Substitutions in a minibinder against a bacterial UspA domain-containing protein

Target, UspA domain-containing protein: MERILVVMKPANTNFLAGIHALNLAKRISAKVFFLLIFPYPPRQSGPHTEGQDEATLKRGVEGLIDEARSDGITVDYYTAYGNYESELVGFVQEKKVTLLVVENEPGQGNHAQRSKELLDKLHHRINCRIEVVNEKPNAQERKD

Starting binder: SLLELVKEMLAAGLAEEANRIMSRGLRVAMRIYGEIQESDDDSEDTLRDYRAAREFGDIYVQFRVLLAEAEAAQ

Modelled complex:
Amino acid sequence: MERILVVMKPANTNFLAGIHALNLAKRISAKVFFLLIFPYPPRQSGPHTEGQDEATLKRGVEGLIDEARSDGITVDYYTAYGNYESELVGFVQEKKVTLLVVENEPGQGNHAQRSKELLDKLHHRINCRIEVVNEKPNAQERKD
Amino acid sequence: SLLELVKEMLAAGLAEEANRIMSRGLRVAMRIYGEIQESDDDSEDTLRDYRAAREFGDIYVQFRVLLAEAEAAQ
Repeated sequence: MERILVVMKPANTNFLAGIHALNLAKRISAKVFFLLIFPYPPRQSGPHTEGQDEATLKRGVEGLIDEARSDGITVDYYTAYGNYESELVGFVQEKKVTLLVVENEPGQGNHAQRSKELLDKLHHRINCRIEVVNEKPNAQERKD
Repeated sequence: SLLELVKEMLAAGLAEEANRIMSRGLRVAMRIYGEIQESDDDSEDTLRDYRAAREFGDIYVQFRVLLAEAEAAQ
């Protein structure tokens, strides 16, 4: 059985990787984990923007998971505070993740270059398959 | 605006109805994303549907925050 990990950060607002992973899990009867990684320790003095970003991500993921569970998908979510790569590597190992789904960073160069950079960064540190998901281009900035 | 509508519904105590509407919309958005991810179709109609699904996702997240706040205030 595949164990699919979706990693999300506070800036993720469209859940593209999450939706991809859930659609895949439905087809192949996989288990899904969402790991929400916040790059800073939970600090108190943050402005509304910091609290809003964390709450926004959590509430969105909770809603997505509720819908996925109603479709019979086995899915849970977890939060971590700290270094993105360290938390990710540890989680992959602990939960024996078989496929990692990540969303490419928006607004940078072409998709192929961004995907390659992301894969180069991660493949030395984890021991599972990695799938990078890219957004479709805007109408005014279609590529390929 | 959909966000203004759901805000009004929450203020009127219609949280369950608002959630039902937004959950239905989320399922539609997830289906659109899935179909587009499996397609090479980059037509104007397809990209318009993709953008609409993305915009709905932003509204959905804001709705979930508002819903959680409303439930906490009871």

All structures and binding outcomes were computed, and none was measured.

1. The substitution pair Y60F/A68S was predicted to outperform the starting binder and became the working design. Both helix 3 positions kept their partners, F60 lying against target G63 and S68 against target R59. Binder V61 gained target G60, while binder M30 lost target L64. These small shifts did not show which substitution helped.

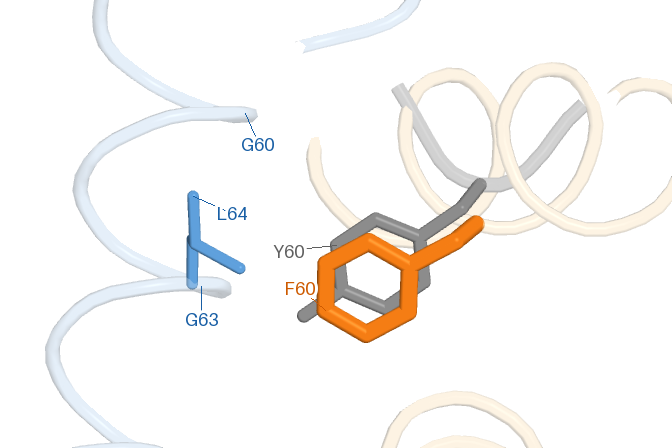
Y60F near target G60, G63 and L64, with the old side chain gray, the new one orange and target residues blue. Only one of the repeated predictions is pictured each time, with dashes for its possible hydrogen bonds; the text counts only contacts that most of the models share.

2. When the binder took on G57L, the result was a predicted improvement in binding, and the substitution was retained. Glycine at this helix 3 position had made no steady contact, whereas leucine reached target I19. Added hydrophobic burial probably helped, as may leucine's greater preference for helices.

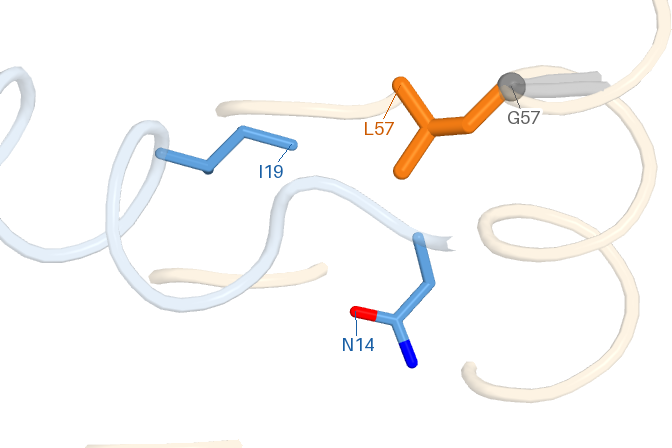
G57L beside target N14 and I19.

3. With L26F, predicted binding came out far weaker than for the working design. This helix 2 position still lay against target L64 and E67, but binder R27 lost its salt bridge to target E67, and binder I36 lost target K136. The larger ring may have disturbed its neighbors.

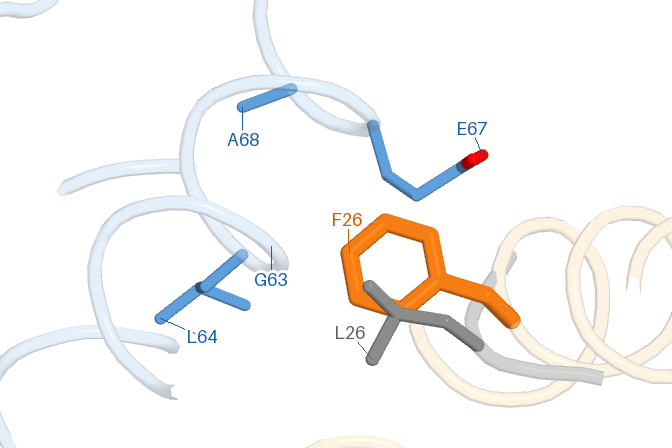
L26F with target G63, L64, E67 and A68.

4. L26F/M30R was predicted to roughly match the working design and was not adopted. Binder M30, in helix 2, had touched target I19 and L22 and made a backbone hydrogen bond to target N23. Arginine gave up L22 but added another hydrogen bond to N23 and a salt bridge to target D71. These polar contacts plausibly offset the cost of L26F, although binder R27 still lacked its salt bridge.

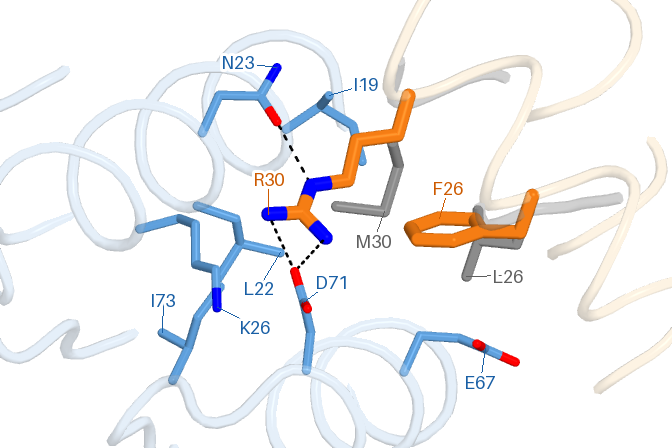
L26F/M30R among target I19, N23, E67 and D71.

5. Introducing S23K/V61M reduced predicted binding. Binder position 23 exchanged a hydrogen bond to target E67 for a salt bridge to target D66, while binder R64 lost its own bridge to D66. Binder M61 kept valine's partners, target F15, T56 and G60. Competition for the aspartate was one possible cause, but neither substitution was tested alone.

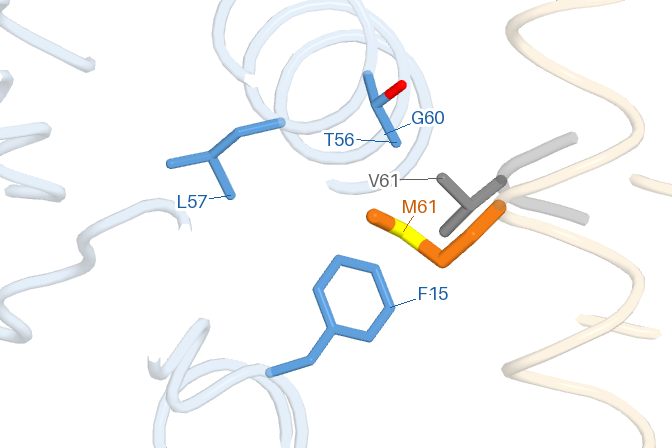
V61M near target F15, T56 and G60.

6. With M30R/Y50L, computed binding was about equal to that of the working design, which was kept. Binder R30 formed salt bridges with target E67 and D71, and binder R27 gained target S70 and D71. In helix 3, L50 still touched target K136 but lost tyrosine's hydrogen bond to that residue's backbone and its contact with target E135. Gains and losses may have cancelled.

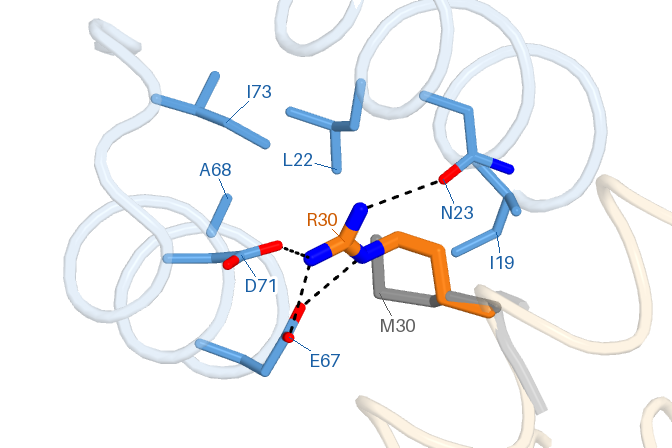
M30R with target N23, E67 and D71.

7. Q37E/L47Q performed about as well as the working design in the prediction and was set aside. Binder Q37 had only grazed target N134, whereas glutamate rested against target H20 and hydrogen-bonded to it. Binder position 47 lost its marginal contacts with target K136 and P137. The new bond brought no net benefit in this pairing.

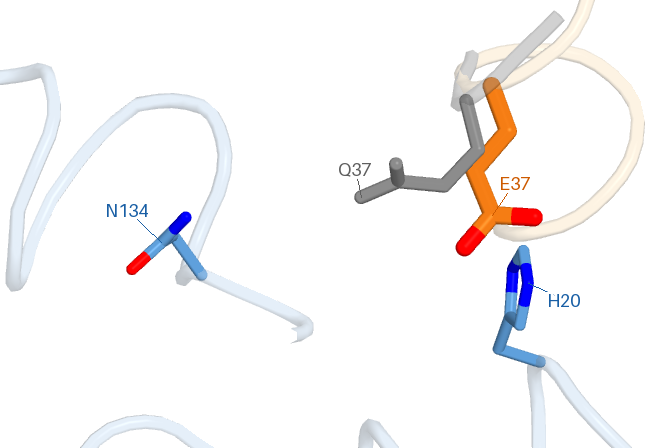
Q37E beside target H20 and N134.

8. Giving the binder Y33F/Y50L left predicted binding essentially unchanged, and neither substitution was kept. Binder F33 lay against target L16 and I19 as tyrosine had, suggesting that this hydrophobic patch did not need the hydroxyl. Binder L50 had no steady partner, and the contacts did not explain why losing target E135 and K136 was tolerated.

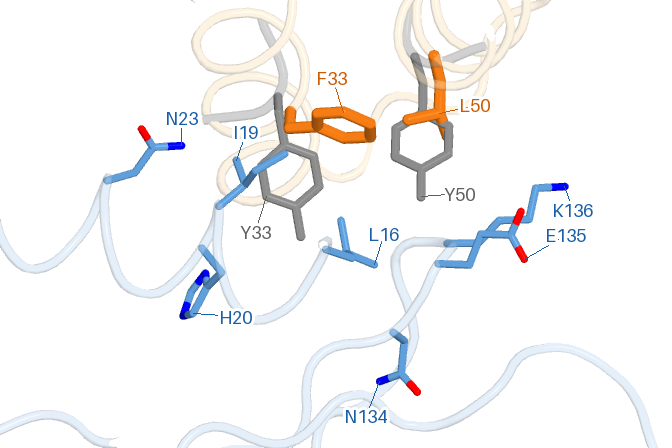
Y33F/Y50L with target L16, I19, E135 and K136.

9. With E38S/R48Q, modelled binding came out level with the working design, which stayed in place. Serine removed the salt bridge from binder E38 to target R27, and binder position 48 had no steady contact before or after. The bridge therefore appeared dispensable, as solvent-exposed ion pairs often are.

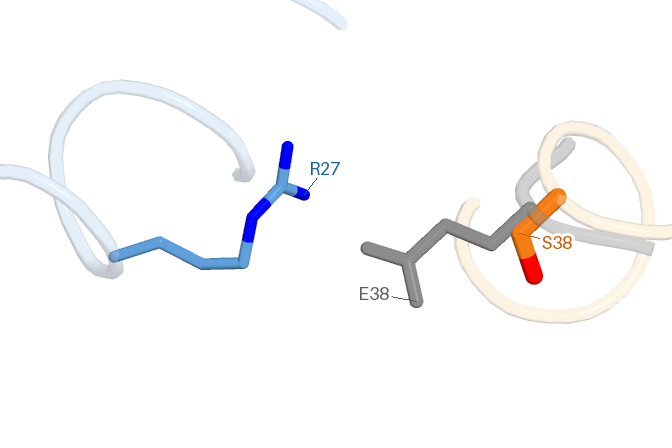
E38S near target R27.

10. R51Q/F60M was predicted to be on a par with the working design and was not carried forward. Binder Q51 settled against target N138, which arginine had only brushed, and binder position 60 shifted from target G63 to target G60. Glycines leave a flat patch on a helix, which either nonpolar side chain could plausibly cover.

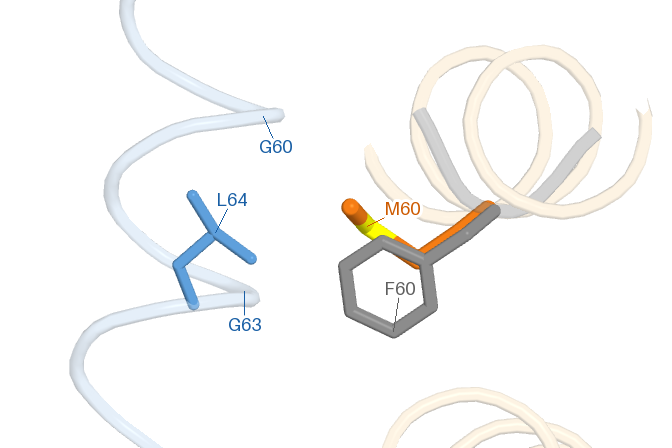
F60M with target G60, G63 and L64.

11. Introducing R54K produced no appreciable change in expected binding, so arginine stayed. Lysine preserved the salt bridge from helix 3 to target E135 but lost contact with target N14. Positive charge seemed to matter more here than side-chain shape.

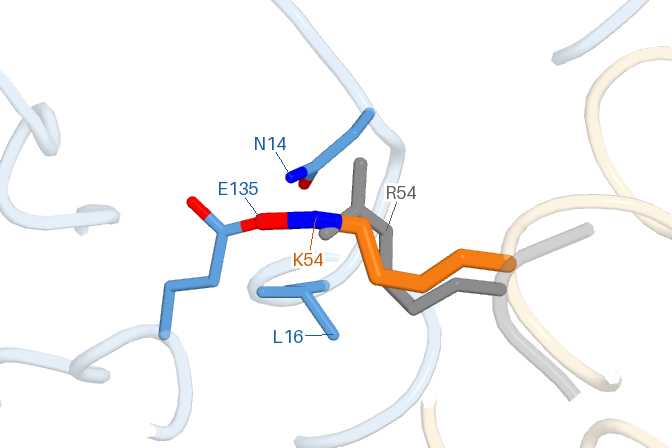
R54K beside target N14, L16 and E135.

12. With Y33H/S68P, predicted binding was much weaker than for the working design. Binder H33 retained target L16 and I19, while binder P68 scarcely reached target R59, serine's former partner. Proline lacks a backbone amide hydrogen and may have distorted helix 3, though this mutant could not separate that effect from histidine's greater polarity.

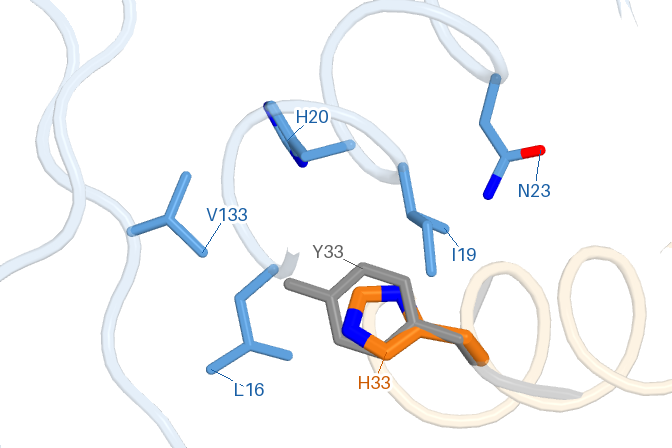
Y33H near target L16, I19 and H20.

13. Y50L alone was predicted to underperform the working design. Leucine touched target K136 but lost the hydrogen bond to its backbone and the packing against target E135, the likely reasons for the decline. The neutral outcomes of mutants 6 and 8 thus suggested that M30R and Y33F had each compensated, the latter by no evident contact.

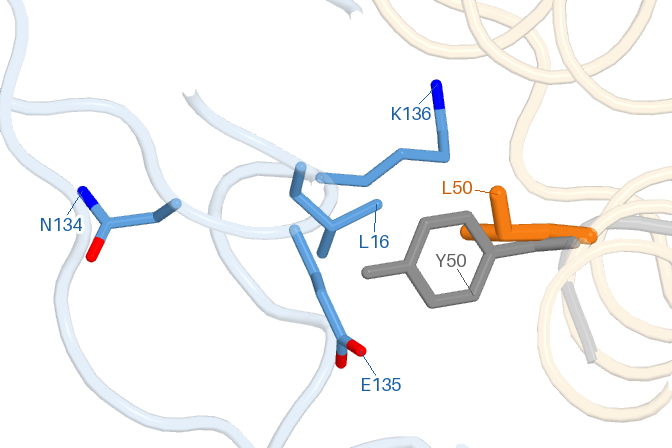
Y50L with target N134, E135 and K136.

14. When the binder took on G34Y/V65W, the result was a large loss of predicted binding. Binder Y34 pressed against target N23, which glycine had hardly touched. Binder position 65 moved from target R59 to target A55 and T56, and binder V61 lost target G60. Either bulky ring may have crowded the closely fitted helices.

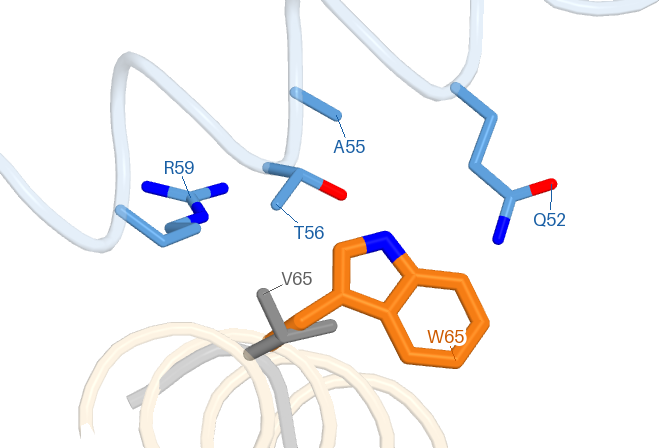
V65W among target Q52, A55, T56 and R59.

15. With Y33M/R64S, computed binding fell far below that of the working design. Binder M33 kept target I19 but lost L16. Binder S64 gave up arginine's salt bridge to target D66 and its packing along target R59 and G63, and binder Y50 lost its hydrogen bond. Both helices shed contacts, so either substitution could have been responsible.

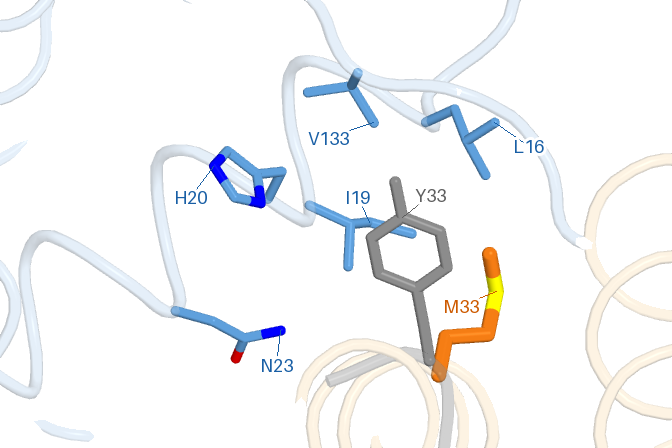
Y33M beside target L16, I19 and H20.

16. M30R/Q37E was predicted to outperform the working design and replaced it. Binder R30 kept methionine's contacts with target I19 and L22 while adding a hydrogen bond to target N23 and salt bridges to target E67 and D71. Binder R27 gained target S70 and D71, and binder E37 hydrogen-bonded to target H20. Arginine's nonpolar stem and charged tip apparently suited this boundary between hydrophobic and acidic surfaces, consistent with mutants 4 and 6. The contribution of Q37E was not isolated.

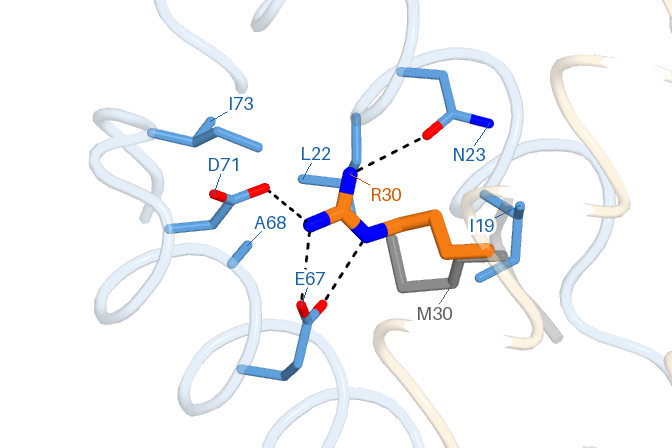
M30R among target I19, L22, N23, E67 and D71.

17. With Y33H/R54K, predicted binding came out about equal to that of the new working design, which was retained. Binder H33 still contacted target L16 and I19, and binder K54 kept target N14 and E135 while adding L16. Histidine's tolerance here pointed to proline as the likelier problem in mutant 12, although the backgrounds differed.

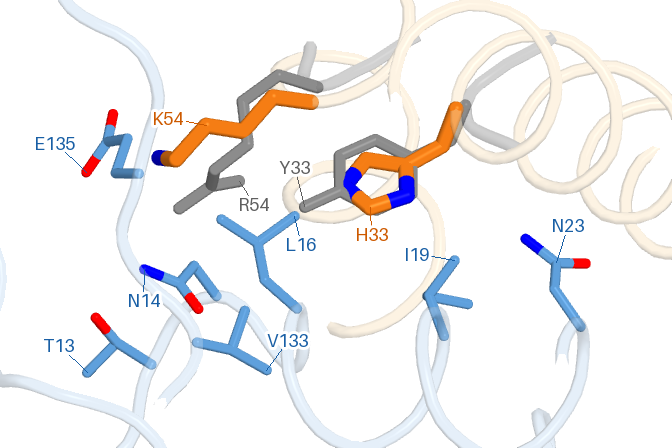
Y33H/R54K with target N14, L16, I19 and E135.

The best design was mutant 16, which carried M30R/Q37E/G57L/Y60F/A68S and was predicted to bind far better than the starting binder, with a confidently modelled interface.

Final binder: SLLELVKEMLAAGLAEEANRIMSRGLRVARRIYGEIEESDDDSEDTLRDYRAAREFLDIFVQFRVLLSEAEAAQ

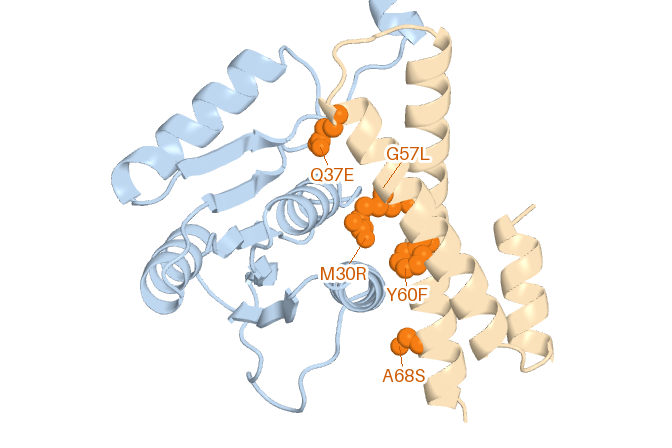
The final complex, with the target pale blue, the binder pale orange and side chains that differ from the start as orange spheres.

Overall, the predictions favored a hydrophobic center on binder helices 2 and 3, bordered by positive charges. The center comprised L57 and a ring at position 33 against target I19, L26 against target L64, and nonpolar residues at 60 and 61 over target F15, G60 and G63. At the border, they favored binder R27 and R30 facing target E67 and D71, binder R64 facing target D66, and arginine or lysine at 54 facing target E135. Tyrosine, able to bond to the backbone of target K136, was preferred to leucine at binder position 50. Binder E37 opposite target H20 was compatible with improvement, while the salt bridge from binder E38 appeared optional.

The predictions disfavored phenylalanine at binder position 26 unless it was offset by R30. On the less certain evidence of paired substitutions, they also argued against bulky aromatics at 34 and 65, proline at 68, and the combinations S23K/V61M and Y33M/R64S.